Minibinder variants against a SpoIIAA-like protein

The target is a SpoIIAA-like protein from Sphingomonadaceae.

Target sequence: MYTARFHHDHQLLDIAWHRLFTPAEVAAYTHDITARFLAEKFRPGYRLLIDMAGCGGPQPQETLAAFRDNMRLFPKASRIAIVATGAVQRRQVTRVMTQPYLRLFDHAAAARAWLTGAAD

Starting binder sequence: MSEEEKEEERLFYRYMKLYLRLLDVRAKGEKADKEELERILREMAAIAANPSFKSKFGHGANN

Folding the sequences together gives this model.
């Protein structure tokens, strides 16, 4: 479904989505990420990568609503990079995620460079 | 660490534990204790409204 890695060097939460989620899977994901965020002692101001390129398409609208509802209380990242390869997927992200520190990328290497670099 | 930074850390851990409890309560669906759910949400909102946390929680950093 997804992989998540917590890199302490830059407080980087590195998430890749591998399939489409159901709303129930969003809830389980939120619980897992929240528990691991606390266990890894991550703090607000972390850097977030979500690589959506492996999902096989845009998430269903009910799933996007579930992400918004489940994650709205989650600690704030200082930078958010989204990797999305399709125009529809990219428009979907910008409609749902309106954070001013969010950037879209075509591939993960550019996203990671921005998240860990001083180039802002 | 200053006393303010110690208090911020304590409140952050409380917030995260409440969030995990919130998710556990929500997972019960129709069986969820709605008064407990509202109490948890209210306490989380109070912590997030603290001036020390506004820049950390206050602006739509939903992931």
């Amino acid at each position: 479904m997804y992989t998540a890695r917590f890199h302490h060097d830059h407080q980087l939460l590195d998430i890749a989505w591998h399939r489409l989620f159901t709303p129930a899977e969003v809830a389980a994901y939120t619980h897992d990420i929240t528990a691991r965020f606390l266990a890894e002692k991550f703090r607000p101001g972390y850097r977030l990568l979500i690589d959506m390129a492996g999902c096989g398409g845009p998430q269903p609208q009910e799933t996007l609503a579930a992400f918004r509802d489940n994650m709205r209380l989650f600690p704030k990242a200082s930078r958010i990079a989204i990797v999305a390869t399709g125009a529809v997927q990219r428009r979907q992200v910008t409609r749902v995620m309106t954070q001013p520190y969010l950037r879209l990328f075509d591939h993960a290497a550019a996203a990671r460079a921005w998240l860990t670099g001083a180039a802002d | 660490m200053s006393e303010e930074e110690k208090e911020e850390e304590r409140l952050f851990y409380r917030y995260m534990k409440l969030y995990l409890r919130l998710l556990d309560v929500r997972a019960k669906g129709e069986k969820a204790d709605k008064e407990e759910l509202e109490r948890i949400l209210r306490e989380m909102a109070a912590i997030a409204a603290n001036p020390s946390f506004k820049s950390k929680f206050g602006h739509g950093a939903n992931n």

All structures and outcomes here are computed predictions, and none has been tested in the lab.

1. In silico, the binder swap F12Y should not appreciably alter affinity for the target. Phe12, in the binder's first helix, rests against target Phe37, Arg43, Pro44 and Pro75. Tyrosine keeps only Arg43 and Pro44 of these but hydrogen-bonds to the backbone of target Phe42, which may offset the lost packing. The starting design remains the running best.

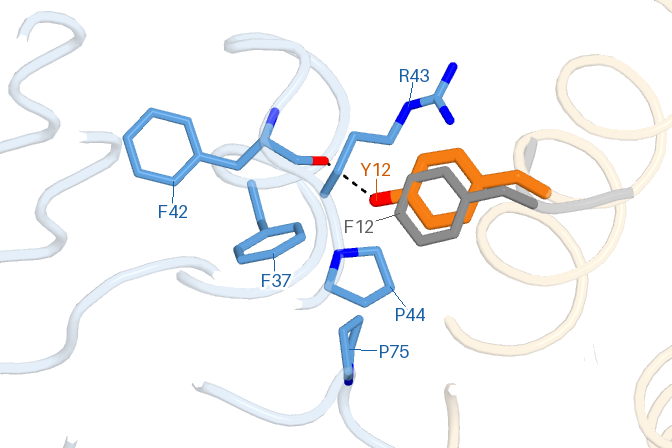
F12Y, with the old side chain in gray, the new one in orange, and target Phe37, Phe42, Arg43, Pro44 and Pro75 in blue. Only one of the repeated predictions is pictured each time, with dashes for its possible hydrogen bonds; the text follows the consensus of the predictions, so the two can differ.

2. M16W is predicted to be highly unfavorable for binding. Met16, in the binder's first helix, fits among target Phe37, Leu38 and Pro75, whereas the tryptophan candidate cannot be placed reliably on the target. This nonpolar patch probably accommodates a flexible chain more easily than a rigid double ring.

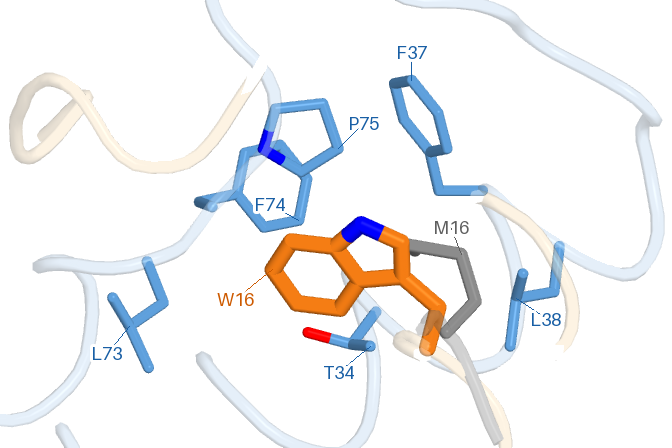
M16W among target residues including Phe37, Leu38 and Pro75.

3. Consider L23H, which is expected to worsen binding. Leu23, further along the same binder helix, lies against target Thr30 and His31. Histidine keeps both neighbors and also reaches target Asn70, so the cost may come from putting a polar ring where an aliphatic chain fits.

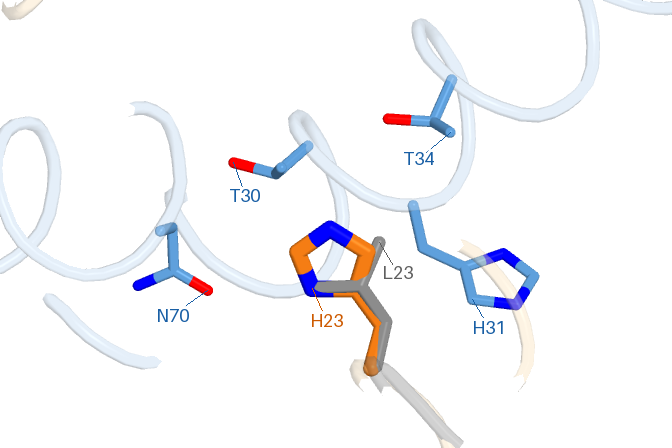
L23H beside target Thr30, His31, Thr34 and Asn70.

4. The modelled interaction between the target and the L23P variant suffers badly. Leucine's fit against target Thr30 and His31 gives way to a complex with no dependable arrangement. Proline lacks a backbone amide hydrogen and likely distorts the helix that carries most of the binder's interface.

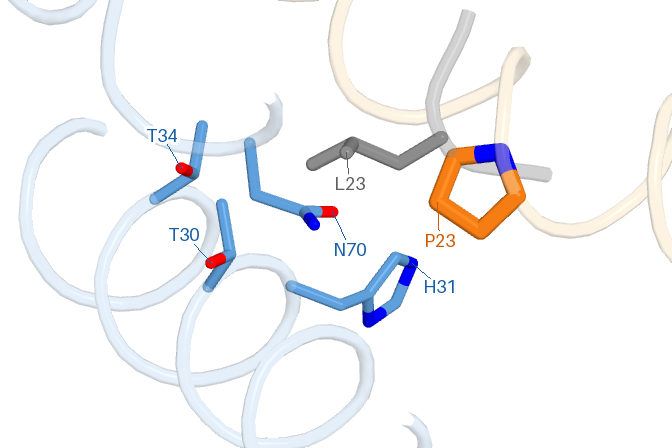
L23P with target Thr30, His31, Thr34 and Asn70.

5. In silico, Y15Q should lower affinity for the target. Tyr15, in the binder's first helix, leans on target Leu73 and hydrogen-bonds to its backbone, while glutamine makes no lasting contact. Binder Lys56 also loses hold of target Pro44 and Lys76. New contacts elsewhere, including a salt bridge from binder Glu9 to target Arg43, apparently do not compensate.

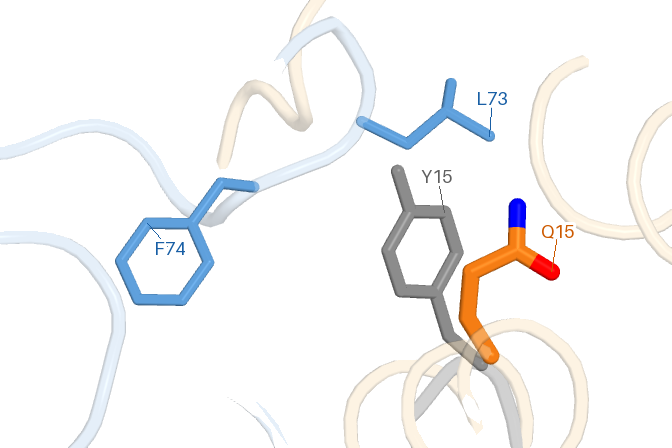
Y15Q next to target Leu73 and Phe74.

6. E9K is predicted to be neutral for binding. In the running best, this first-helix glutamate only grazes target Arg43, and lysine does the same. That a charge reversal matters so little suggests the pairing is marginal, and the swap is not kept.

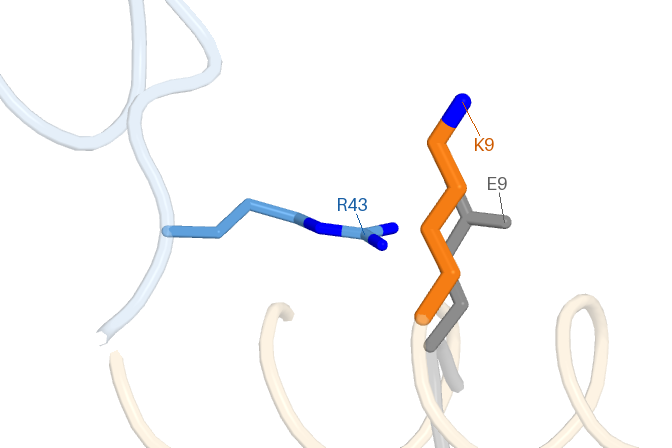
E9K near target Arg43.

7. Consider N63E, which is expected to leave binding much as it is. Asn63, at the tip of the binder's tail, hydrogen-bonds to target Tyr46 and touches target Phe74. Glutamate gives up both and merely brushes target Arg72, which suggests those contacts contribute little. The starting design is still the running best.

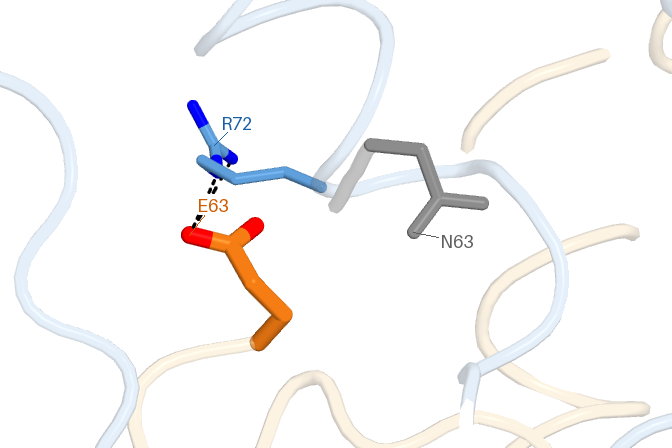
N63E near target Arg72, with the old binder laid onto the new pose.

8. The computed interaction between the target and the Y13T variant benefits. Tyr13, in the binder's first helix, lies against target Leu38, which the smaller threonine scarcely reaches. The contacts do not explain the gain, though removing a bulky ring may let the helix settle better. Y13T is carried forward as the running best.

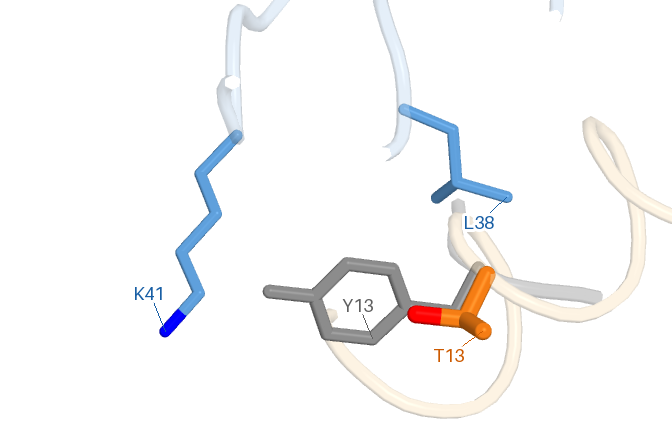
Y13T beside target Leu38 and Lys41.

9. In silico, S55G should leave affinity about the same. Serine and glycine alike only skim target Lys76 from the binder's tail. Binder His59 gains contacts with target Met71, while binder Tyr19 loses a hydrogen bond to the backbone of target Phe74. These may be minor or offsetting changes, and Ser55 stays.

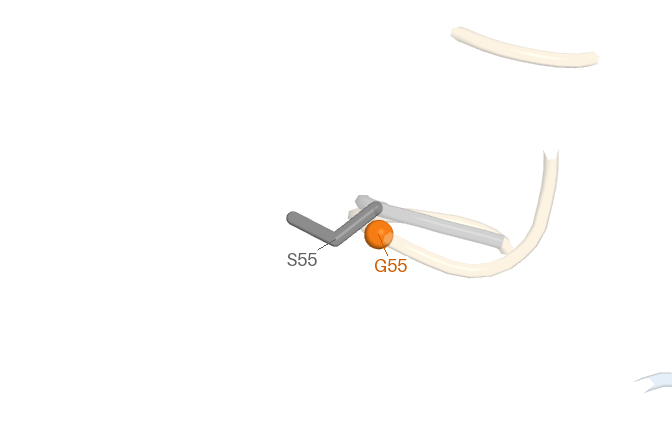
S55G, with no target residue close enough to draw.

10. Y19I is predicted to be unfavorable for binding. Tyr19, in the binder's first helix, nestles against target Thr34, Leu73 and Phe74 and hydrogen-bonds to the target backbone at Asn70 and Phe74. Isoleucine retains only Thr34. It probably lacks the reach to span both sides of the site, and it has no hydroxyl to offer.

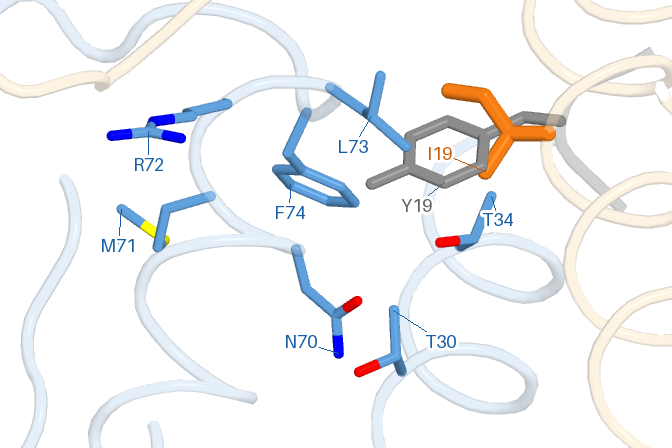
Y19I among target residues including Thr34, Asn70, Leu73 and Phe74.

11. Consider H59L, which is expected to make little difference to binding. His59, in the binder's tail, makes only glancing contact with target Arg72. Leucine settles against target Leu73 instead, and binder Tyr19 loses its hydrogen bond to target Phe74. The added nonpolar contact brings no clear advantage, so the swap is dropped.

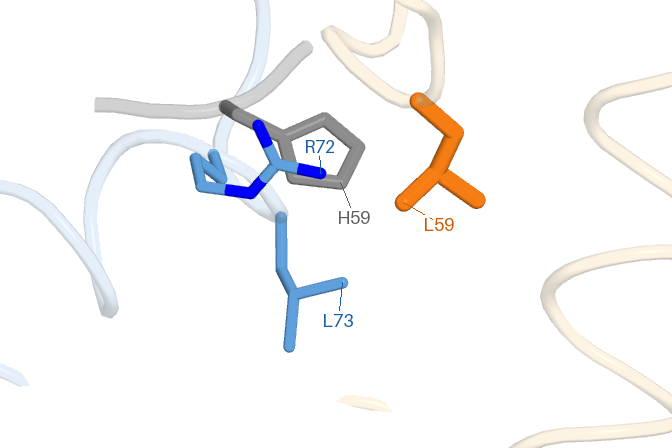
H59L by target Arg72 and Leu73, with the old binder superimposed on the new pose.

12. The modelled interaction between the target and the N63A variant is essentially unaffected. In the running best, the binder's terminal Asn63 now just brushes target Arg68, Val96 and Met97, and alanine has equally faint contact with target Trp17 and Phe67. Such changeable partners suggest a loosely placed tip. The running best is unchanged.

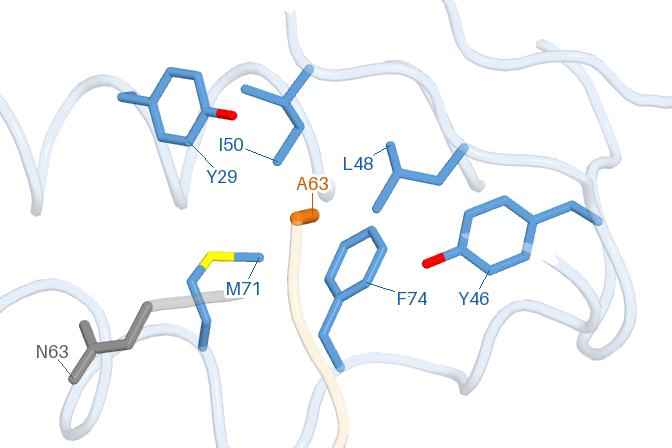
N63A with target residues including Tyr46, Met71 and Phe74, the old binder overlaid on the new pose.

13. In silico, L23F should weaken affinity for the target. Phenylalanine meets target Thr30 and His31 just as leucine does, and binder His59 adds a contact with target Lys76. No lost contact accounts for the result, but as with histidine, a flat ring may suit this first-helix position poorly.

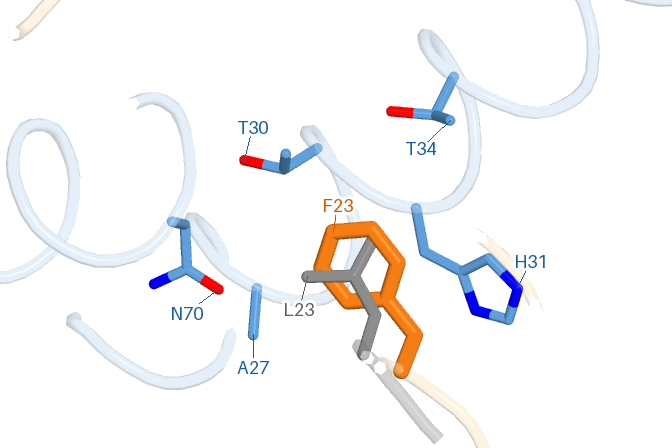
L23F facing target residues including Thr30, His31 and Thr34.

14. N50T is predicted to be favorable for binding. Position 50 lies in the loop after the binder's second helix, where neither side chain holds a contact with the target. Binder Thr13 now rests against target Leu38, so the effect may be indirect, perhaps through the loop's shape. The running best now carries Y13T and N50T.

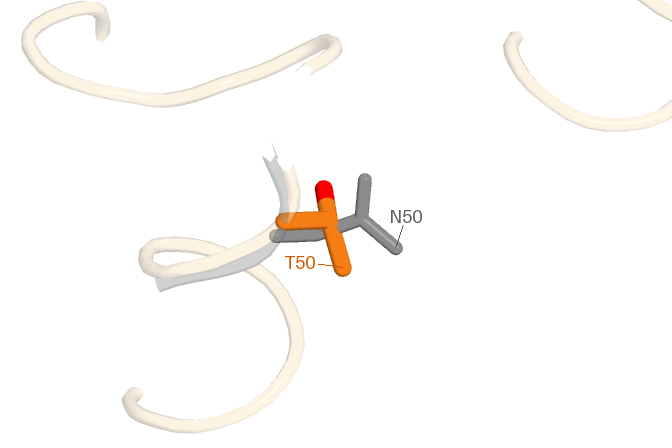
N50T, with no target residue near enough to show.

15. Consider L23N, which is expected to impair binding. Asparagine keeps leucine's contact with target His31 but loses target Thr30. A polar amide probably replaces leucine's nonpolar surface poorly, and it is also less at home in a helix.

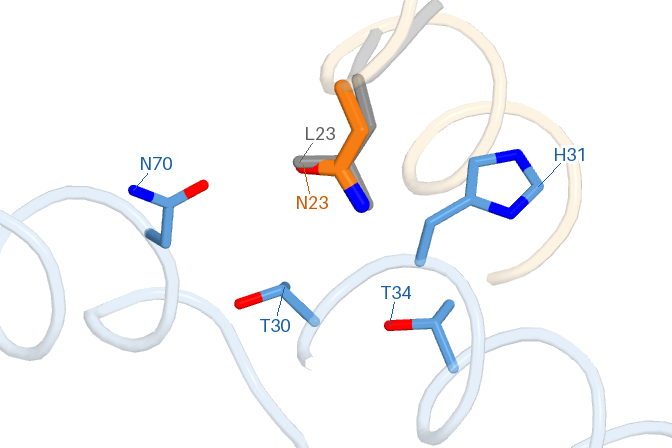
L23N alongside target Thr30, His31, Thr34 and Asn70.

16. The computed interaction between the target and the E8V variant suffers. Neither residue at this first-helix position steadily touches the target, yet the binder shifts. Binder Glu9 and Phe57 gain contacts around target Arg43, while binder Thr13 parts from target Leu38 and binder Lys56 from target Pro44 and Lys76. Valine's weaker preference for helices is one possible cause.

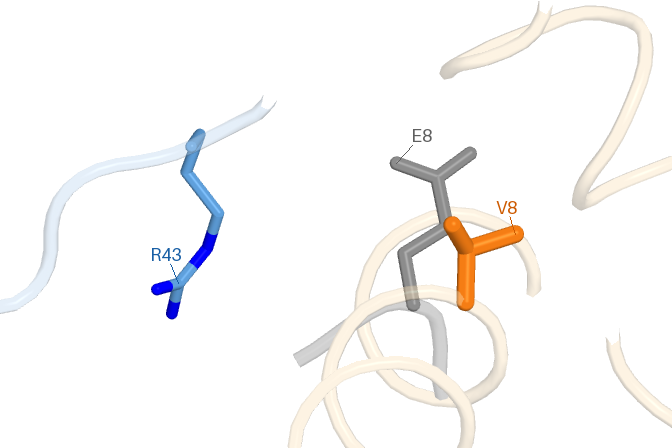
E8V shown with target Arg43.

17. In silico, L20F should lower affinity sharply. Leu20, in the binder's first helix, sits against target His31, Thr34 and Ala35. Phenylalanine adds target Leu38, but the binder moves: its Met16 leaves target Phe37, and its Tyr19 loses the hydrogen bond to target Phe74. The larger ring seems to push its neighbors out of place.

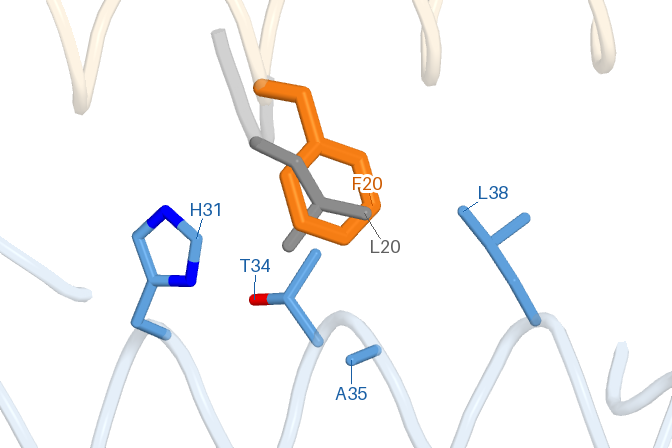
L20F against target His31, Thr34, Ala35 and Leu38.

18. F12K is predicted to be strongly unfavorable for binding. Lysine hydrogen-bonds to the backbone of target Phe42 but forfeits all of the ring's packing against target Phe37, Arg43, Pro44 and Pro75. Binder Tyr19 also loses target Phe74. Tyrosine bonds to the same backbone and is tolerated, so the ring is probably what matters, and a positive charge near target Arg43 may add to the cost.

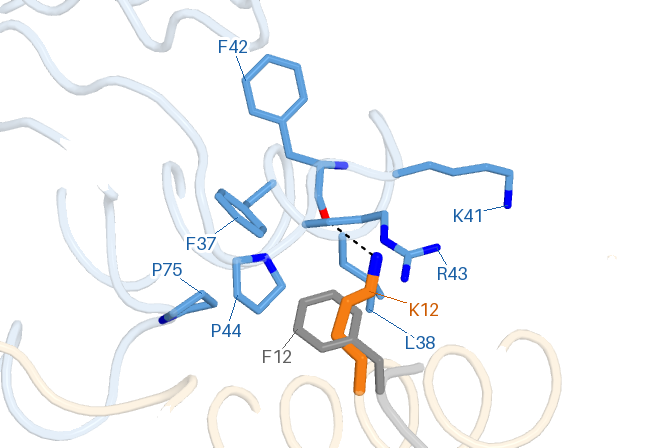
F12K among target residues including Phe37, Phe42, Arg43, Pro44 and Pro75.

The best design overall is candidate 14, which carries Y13T and N50T. It is predicted to bind far better than the starting design, and its interface is modelled with confidence.

Final binder sequence: MSEEEKEEERLFTRYMKLYLRLLDVRAKGEKADKEELERILREMAAIAATPSFKSKFGHGANN

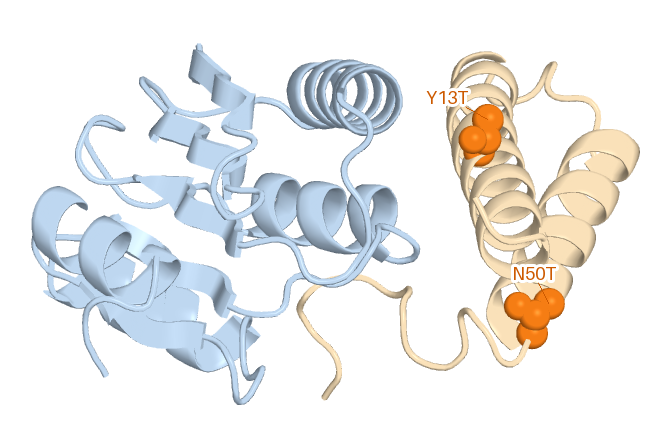
The whole final complex, with the target in pale blue, the binder in pale orange, and the Y13T and N50T side chains as orange spheres.

The predictions favor a binder whose first helix presents a closely fitted, mostly nonpolar face. Position 12 needs an aromatic ring near target Arg43 and Pro44, and position 16 suits a flexible methionine among target Phe37, Leu38 and Pro75. Tyrosines at 15 and 19 hydrogen-bond to the target backbone around Asn70, Leu73 and Phe74. Leucines at 20 and 23 fit the target helix from Thr30 to Ala35 and outperform every replacement tried.

Threonine is preferred to tyrosine at binder position 13 and to asparagine at 50, though the reasons are uncertain. In the final model, binder Asp24 hydrogen-bonds to target His31, binder Met44 touches target Leu73, and the tail from Lys56 to His59 makes backbone hydrogen bonds with target Lys76, Phe74 and Arg72. The swaps tried at binder positions 9, 55, 59 and 63 make little difference.

The predictions argue against large rings at binder positions 16 and 20, lysine at 12, valine at 8, the loss of Tyr15 or Tyr19, and proline, rings or polar side chains at 23. Added contacts alone are a poor guide, since several candidates gain them and are still predicted to bind less well.